# Reshaping a nanobody against an RND transporter

The target is an RND transporter from *Achromobacter pulmonis*, and the sequence used may be just one domain of it. The site is mostly helical, with a neighboring loop, and mixes charged and hydrophobic side chains.

Target sequence: MNALYAVDQIDLVRAQKRAYEAEKLRNERWLTAGEGNRTDVLETQARFDLALAQEIEARDGLDVALQALAALVGREVRAQDLDPLGRGFVVAPLEPGDFAY

Starting nanobody: QVQLVESGGGVVQAGGSLRLSCAASGSTLSNYVAAWYRQAPGNVRRLVAAIGRSGRYTNYEDSVRGRFTISRDNAENTVSLQMNSLKPEDTAIYYCNVFPSLLFPGSDEDSWGQGTQVTVSS

The two are predicted to dock like this:
Amino acid sequence: MNALYAVDQIDLVRAQKRAYEAEKLRNERWLTAGEGNRTDVLETQARFDLALAQEIEARDGLDVALQALAALVGREVRAQDLDPLGRGFVVAPLEPGDFAY
Amino acid sequence: QVQLVESGGGVVQAGGSLRLSCAASGSTLSNYVAAWYRQAPGNVRRLVAAIGRSGRYTNYEDSVRGRFTISRDNAENTVSLQMNSLKPEDTAIYYCNVFPSLLFPGSDEDSWGQGTQVTVSS
């Protein structure tokens, strides 16, 4: 299981979710202005809801990948600890990520 | 903070090809997810293709899969959309968009180009 693959999948779903959210807002505005119809609004809401579900699934996949990696290395691994070039990750000293940095 | 400039649009016959380019300045694209959107007259802006920060993984709208290819060149700070087998329904204003990858938390602010017109005649 490749954690960097999971990050890339989340990022692609984020692009899709952003697109459906924008479409949903525009269709809602058009309906309020009398230029759209209720069917278009319901369709875009359904597409947005599907994208939200896909994002949840992708984030669960990342969590599973990070847990598997943590078991291999014996410590917690966060997504931001991963090397963006796909060579794995840099393990930071064991300190909470909420310290002032 | 990232400024984007699209180019490569124009008028082309059905079955033809165009290559759109999006040049970034003000920051490197290596930390960003990139995408192309299009907006046909009277319609909302819709996602066409997206590419992850590394360039290894892509996603496409079903209607363009197999005909369009998104790519990025982080050394040249560009994102491209190769459009083959163009159809009249591909006629739209095409926009380049970037937003930060999950690996680089921070502002959720995305950046958009001004758009480039693609017109496919039959």
């Amino acid at each position: 299981m490749n954690a960097l693959y999971a990050v890339d999948q989340i990022d692609l779903v984020r692009a899709q979710k952003r697109a459906y959210e924008a479409e949903k807002l525009r269709n809602e505005r058009w309906l309020t202005a009398g230029e759209g119809n209720r069917t278009d609004v319901l369709e875009t809401q359904a597409r947005f809801d599907l994208a939200l579900a896909q994002e949840i699934e992708a984030r669960d996949g990342l969590d599973v990948a990070l847990q598997a990696l943590a078991a291999l290395v014996g410590r917690e691994v966060r997504a931001q600890d991963l090397d963006p070039l796909g060579r794995g990750f840099v393990v930071a000293p064991l300190e909470p990520g909420d310290f002032a940095y | 903070q990232v400024q984007l400039v699209e180019s490569g649009g124009g008028v082309v016959q059905a079955g033809g090809s165009l290559r759109l380019s999006c040049a970034a300045s003000g920051s490197t694209l290596s930390n960003y997810v990139a995408a192309w959107y299009r907006q046909a007259p009277g319609n909302v802006r819709r996602l066409v293709a997206a590419i992850g920060r590394s360039g290894r993984y892509t996603n496409y709208e079903d209607s363009v899969r197999g005909r369009f290819t998104i790519s990025r060149d982080n050394a040249e700070n560009t994102v491209s959309l190769q459009m083959n087998s163009l159809k009249p329904e591909d006629t739209a204003i095409y926009y380049c968009n970037v937003f930060p990858s999950l690996l680089f938390p921070g502002s959720d602010e995305d950046s958009w180009g001004q758009g480039t017109q693609v017109t496919v005649s039959s």

All structures and binding outcomes here are computed from modelled interfaces, not measured. Each trial mutates the baseline, the best binder so far. Numbering is sequential along each chain, without an antibody scheme.

## 1. What does histidine in place of Tyr57 do?

Result: Predicted affinity is about unchanged, and the baseline stays. In the binder's CDR2 loop, tyrosine rests against target Tyr5 and Asp8. With histidine, the nanobody docks differently, and the new ring hydrogen-bonds to target Arg59 and Asp63.

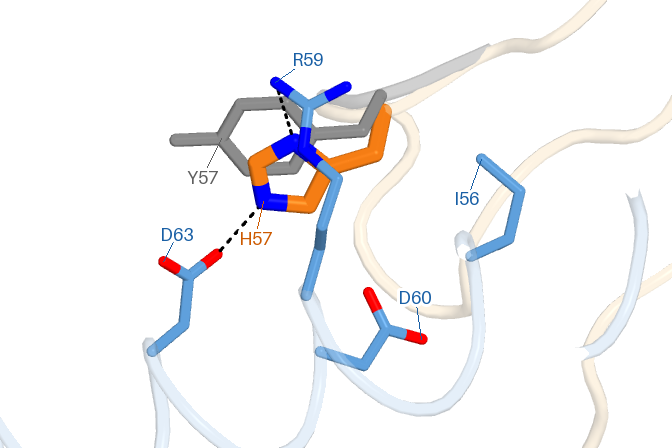
Histidine (orange) in place of Tyr57 (gray, overlaid on the new pose), with target residues including Arg59 and Asp63 in blue. In every panel, a dashed line is a polar contact in that particular model; the text goes by what most predictions agree on, which may be fewer bonds.

## 2. What about phenylalanine in place of Tyr57 and tyrosine in place of Phe99?

Result: The pair scores about level with the baseline and is not kept. The docking shifts again, putting Phe57 against target Arg59 and Asp63. Position 99, in CDR3, trades target Arg14, Ala15 and Arg18 for Ala53.

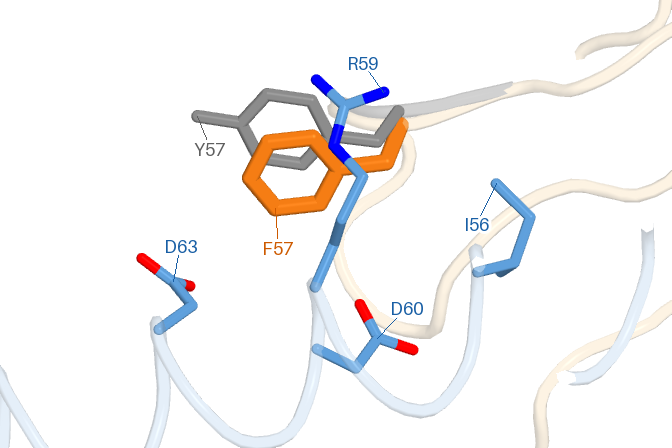
Phenylalanine in place of Tyr57 near target Arg59 and Asp63, with the old binder overlaid on the new pose.

## 3. How do arginine in place of Val33 and serine in place of Phe104 fare?

Result: Predicted affinity falls. Val33, in CDR1, touches target Asp11, while Phe104, in CDR3, meets target Pro84. Arginine could in principle pair with the aspartate, but the variant cannot be placed reliably, so its contacts are unknown.

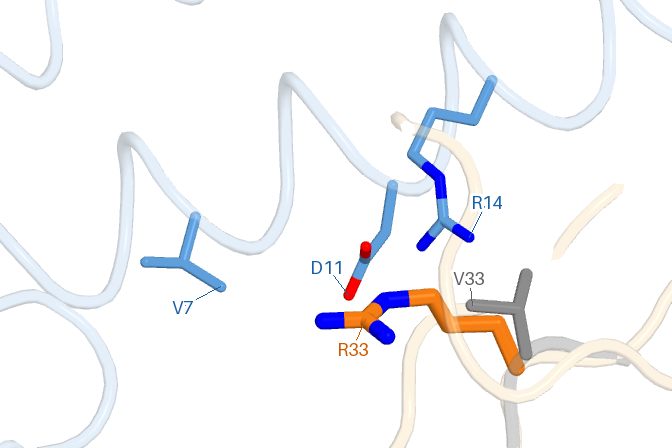
Arginine in place of Val33, overlaid on the earlier pose near target Val7, Asp11 and Arg14.

## 4. What follows from asparagine in place of Val33 and tryptophan in place of Arg53?

Result: This variant is less likely to bind, by the model. The mutations replace the valine beside target Asp11 and an arginine that hydrogen-bonds to the backbone of target Pro84. No dependable pose emerges to show which matters.

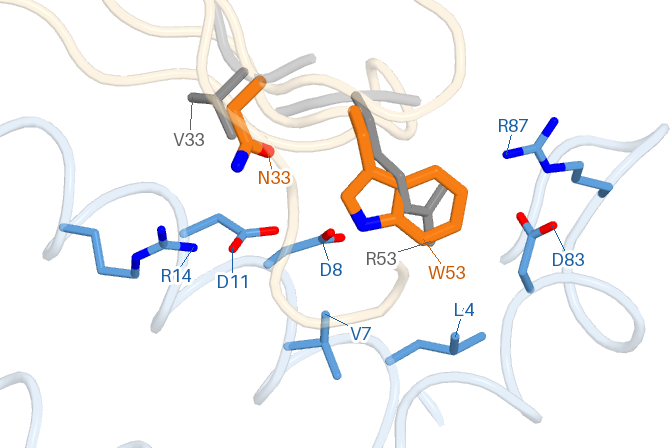
Tryptophan in place of Arg53 and asparagine in place of Val33, with target Asp8, Asp11 and Asp83.

## 5. What happens with tryptophan in place of Pro100 and arginine in place of Leu102?

Result: The pair is expected to hurt. The backbones of these CDR3 residues hydrogen-bond to target Arg14 and Asp11, respectively, and Leu102 lies against target Val7 and Ile10. A charge may suit that hydrophobic patch poorly, though the new docking is uncertain.

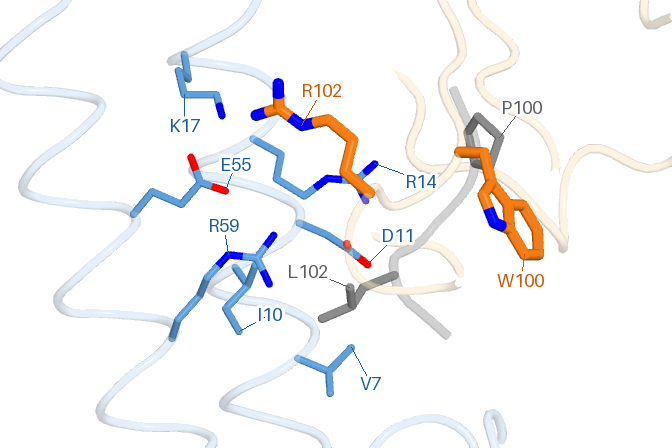
Arginine in place of Leu102 and tryptophan in place of Pro100, overlaid on the earlier pose near target Ile10, Asp11 and Arg14.

## 6. What about isoleucine in place of Asn31 and phenylalanine in place of Tyr57?

Result: The variant scores below the baseline. Asn31, in CDR1, has no consistent target partner, and phenylalanine preserves the ring that meets target Tyr5 and Asp8. With no reliable new pose, the contacts leave the drop unexplained.

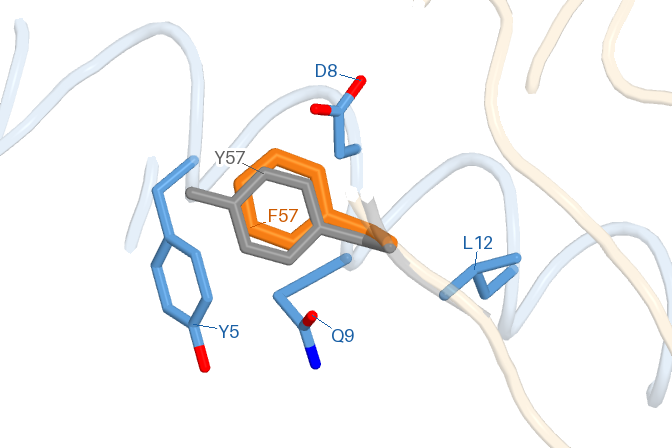
Phenylalanine in place of Tyr57, overlaid on the earlier pose near target Tyr5 and Asp8.

## 7. How do leucine in place of Arg53 and isoleucine in place of Leu102 fare?

Result: Predicted affinity rises, and both mutations enter the baseline. Position 53 gives up its hydrogen bond to target Pro84 and only grazes Asp8. Ile102 sits against target Ile10 and Asp11, keeping the backbone bond to the latter, while binder Leu103 gains contact with target Ala79. CDR3 may fit more snugly, but neither mutation is tested alone.

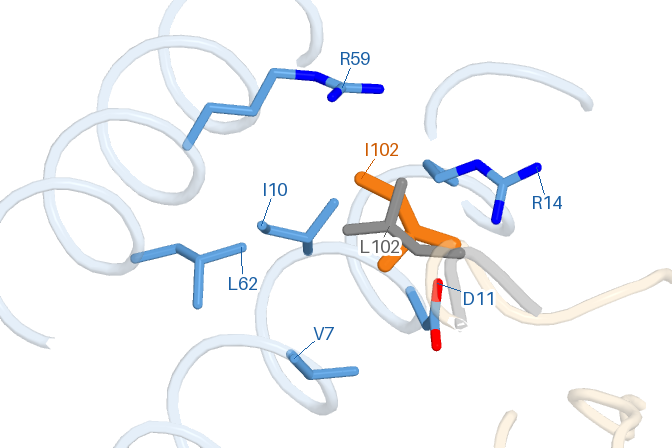
Isoleucine in place of Leu102, with target Val7, Ile10, Asp11 and Arg14.

## 8. What does leucine in place of Phe99 do?

Result: Predicted affinity falls sharply. The phenylalanine ring lies across target Arg14, Ala15 and Arg18, whereas the leucine variant finds no convincing pose. This single mutation suggests that hydrophobicity is not enough: a broad, flat ring may fit better against the alanine and the arginines' long side chains.

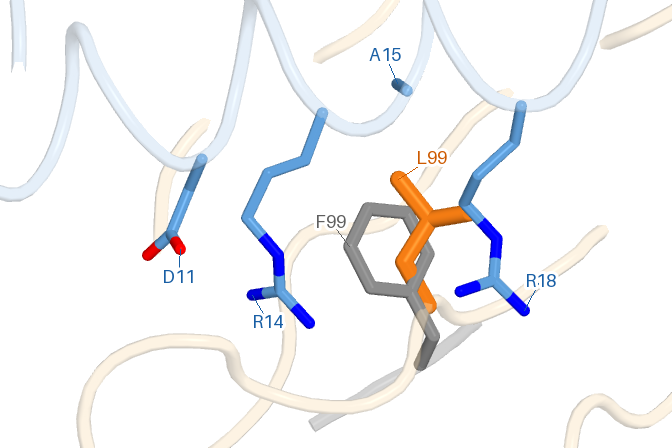
Leucine in place of Phe99, overlaid on the earlier pose near target Arg14, Ala15 and Arg18.

## 9. What does glutamate in place of Asp110 do?

Result: The modelled interface improves, and Glu110 is carried forward. This CDR3 position keeps its salt bridge to target Arg18 but no longer packs against it. Binder Leu47 gains contact with target Ala19, while binder Tyr37 loses its hydrogen bond to target Ala15. Glutamate's extra carbon may let the charges pair more comfortably.

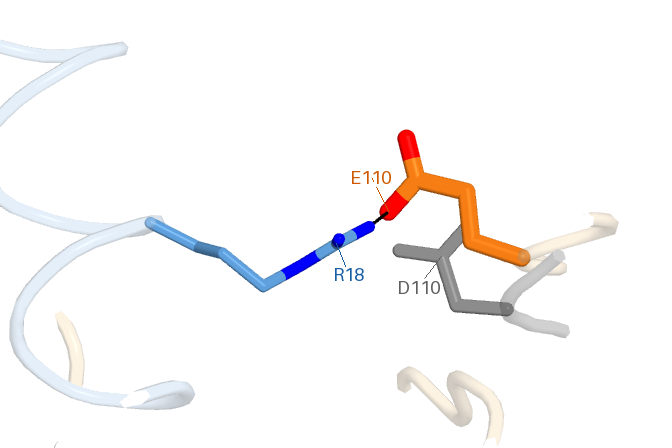
Glutamate in place of Asp110, with target Arg18.

## 10. What happens with phenylalanine in place of Arg56 and arginine in place of Phe99?

Result: The variant scores far below the baseline. Position 56, previously without a steady partner, now touches target Tyr5. Arg99, however, retains only target Arg18 from the ring's contacts, bringing positive charges together. Binder Pro100 also loses its backbone bond to target Arg14. Repulsion and lost packing plausibly contribute.

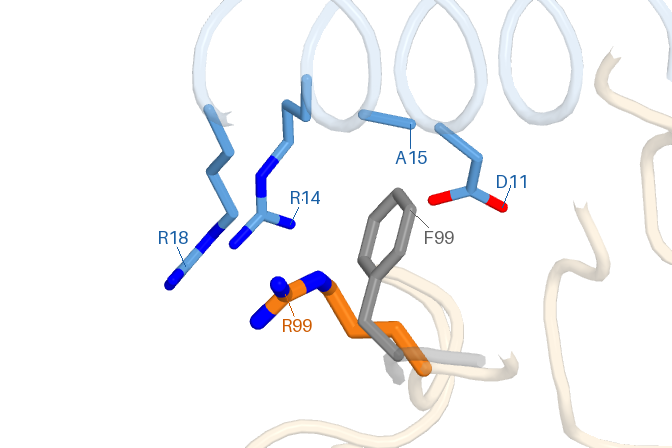
Arginine in place of Phe99, with target Arg14, Ala15 and Arg18.

## 11. What about phenylalanine in place of Tyr57 and alanine in place of Phe99?

Result: The combination is expected to hurt. Phe57 keeps tyrosine's contacts with target Tyr5 and Asp8, but little Ala99 hardly reaches target Arg18. The binder's Pro100 bond disappears, and its Arg45 approaches the like-charged target Arg26. The missing ring at 99 is the likelier cause.

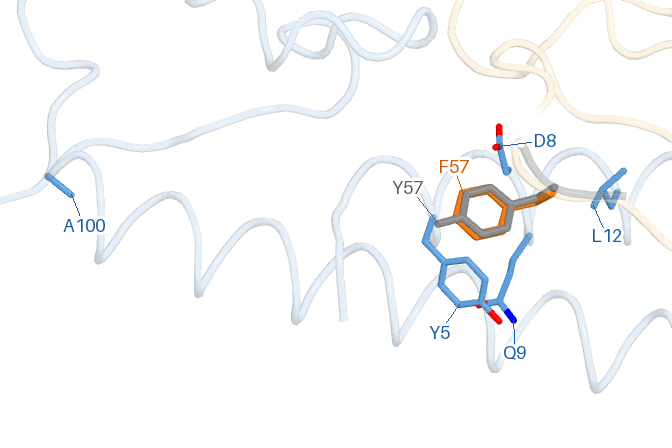
Phenylalanine in place of Tyr57, with target Tyr5, Asp8, Gln9 and Leu12.

## 12. What follows from arginine in place of Ser54 and leucine in place of Tyr57?

Result: This design is more likely to bind, by the model, and becomes the baseline. Serine's hydrogen bond to target Asp8 gives way to a salt bridge, and the arginine also leans on target Leu4. Leu57 keeps target Tyr5 and Asp8 and adds Gln9 and Leu12. Charge pairing, wider packing or both could explain the gain.

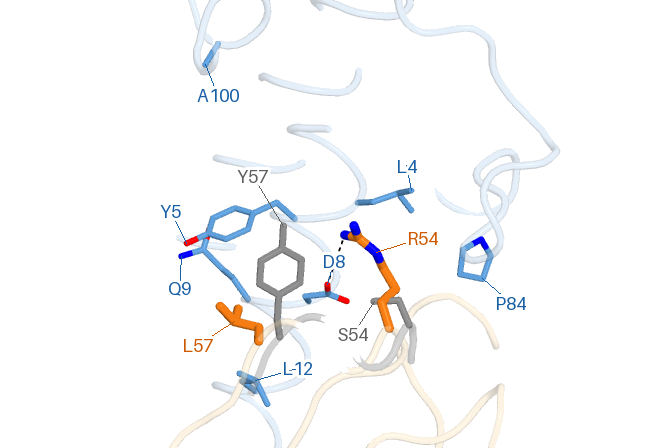
Leucine in place of Tyr57 and arginine in place of Ser54, with target Leu4, Tyr5, Asp8, Gln9 and Leu12.

## 13. How do asparagine in place of Gly52 and tyrosine in place of Phe99 fare?

Result: The modelled interface deteriorates greatly. Gly52 only brushes target Leu12, whereas asparagine hydrogen-bonds to target Asp8. Tyr99 retains the ring's packing and adds hydrogen bonds to the backbones of target Asp11 and Ala15, yet binder Pro100 loses its bond. Accommodating the new polar groups may cost more than they return.

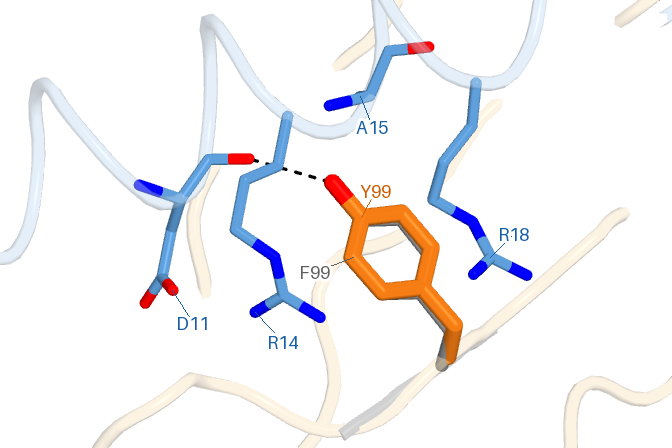
Tyrosine in place of Phe99, with target Asp11, Arg14, Ala15 and Arg18.

## 14. What does lysine in place of Ile102 do?

Result: Predicted affinity falls steeply. In the baseline, isoleucine nestles against target Ile10 and Arg14. The variant has no trustworthy pose, but lysine would bring a positive charge beside a hydrophobic residue and an arginine, a likely mismatch.

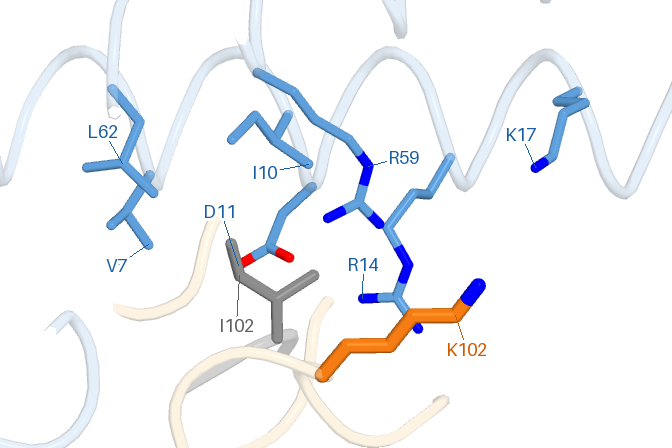
Lysine in place of Ile102, overlaid on the earlier pose near target Ile10, Asp11 and Arg14.

## 15. What happens with leucine in place of Ile51 and alanine in place of Leu103?

Result: The design is far less likely to bind, by the model. Position 51 skims target Leu12 either way. Leu103 covers target Val7, Ala79, Leu82 and Pro84, while alanine offers only a backbone hydrogen bond to target Gln80. Other contacts rearrange, and binder Arg54 loses its salt bridge. Uncovering the hydrophobic patch probably matters most.

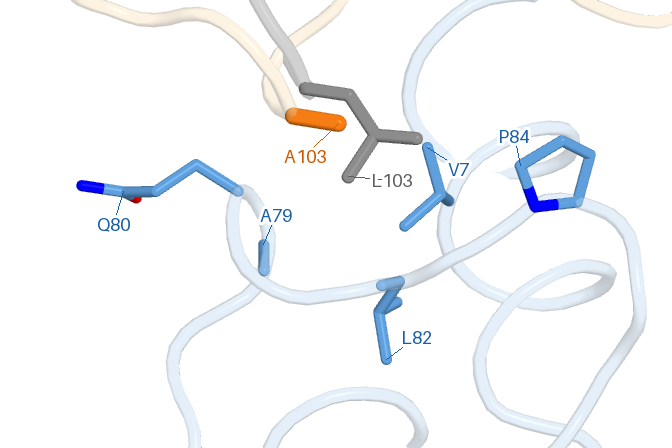
Alanine in place of Leu103, with target Val7, Ala79, Gln80, Leu82 and Pro84.

## 16. What about histidine in place of Gly52 and isoleucine in place of Asp108?

Result: The pair scores far below the baseline. The original residues make only glancing contact with target Leu12 and Arg18, respectively. Histidine might crowd the space beside CDR2, but the docking is too uncertain to establish a cause.

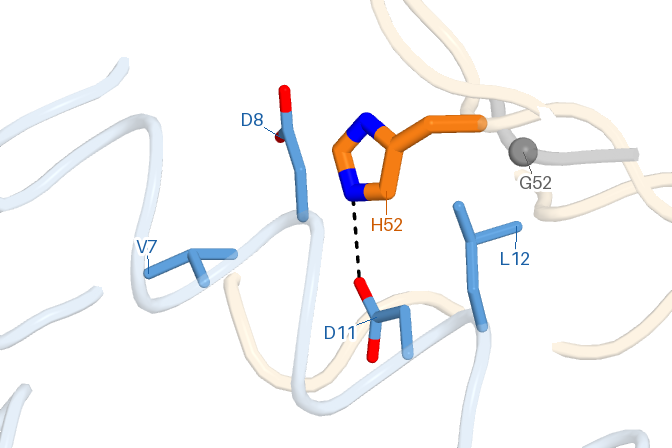
Histidine in place of Gly52, with target Val7, Asp8, Asp11 and Leu12.

## 17. How do valine in place of Leu57 and glutamate in place of Phe99 fare?

Result: Together they are expected to hurt badly. The shorter valine loses target Gln9. Glu99 touches target Ala15 and forms a salt bridge with Arg18, but gives up the ring's packing on both arginines. Binder Pro100 loses its bond, and binder Leu103 slips off target Leu82. The added charge pair apparently cannot offset these losses.

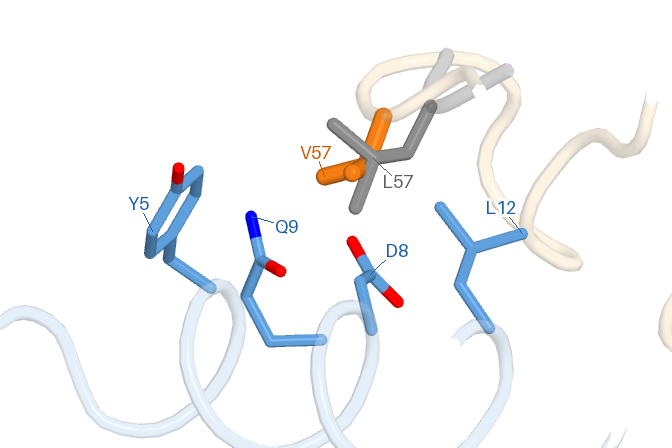
Valine in place of Leu57, with target Tyr5, Asp8, Gln9 and Leu12.

## 18. What follows from valine in place of Thr58 and valine in place of Phe99?

Result: Predicted affinity falls. Position 58 remains at the fringe of target Leu12. Val99 scarcely reaches target Arg18, and the binder's Pro100 bond is again absent, pointing to the lost ring as the probable cause.

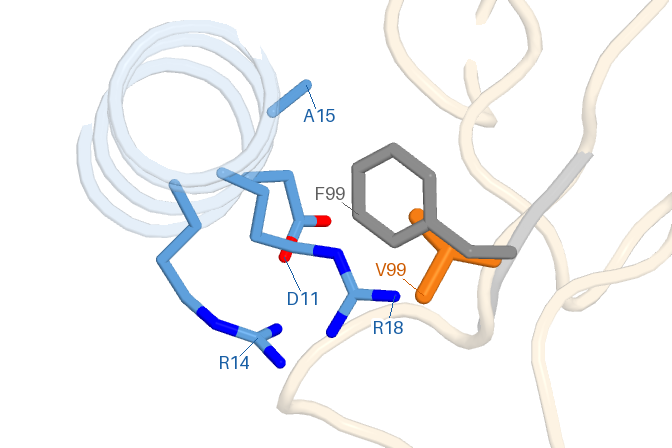
Valine in place of Phe99, with target Arg14, Ala15 and Arg18.

## What does this target want from a binder?

The best design is the one from trial 12, carrying Leu53, Arg54, Leu57, Ile102 and Glu110. Its predicted binding is far better than the starting nanobody's, although confidence in its modelled interface is moderate.

Final sequence: QVQLVESGGGVVQAGGSLRLSCAASGSTLSNYVAAWYRQAPGNVRRLVAAIGLRGRLTNYEDSVRGRFTISRDNAENTVSLQMNSLKPEDTAIYYCNVFPSILFPGSDEESWGQGTQVTVSS

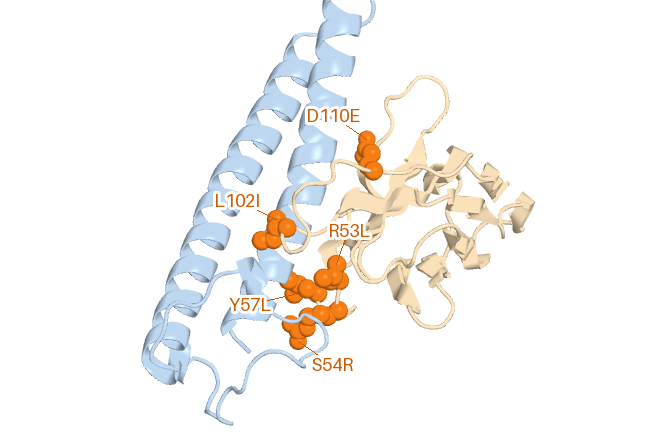
The final complex, with the target pale blue, the binder pale orange and the mutated side chains as orange spheres.

The predictions favor an interface built around CDR3: phenylalanine at 99 across target Arg14, Ala15 and Arg18, hydrophobic isoleucine at 102 beside target Ile10, and leucine at 103 on the patch around target Val7 and Leu82. Hydrogen bonds from binder positions 100 to 102 tie this loop to target Arg14 and Asp11.

Around that core, they favor opposite charges with reach: glutamate at 110 for target Arg18 and arginine at 54 for target Asp8. Leucines at 53 and 57 add packing against the target's loop and helix, respectively. Of the retained mutations, only Glu110 is tested alone.

The predictions argue against replacing Phe99, which repeatedly coincides with losing the neighboring backbone bond, and against a positive charge at 102. Paired mutations also caution, less directly, against shrinking binder Leu103, enlarging Gly52 or making Val33 polar. Extra hydrogen bonds and salt bridges are not favored when they come at the expense of the existing CDR3 fit.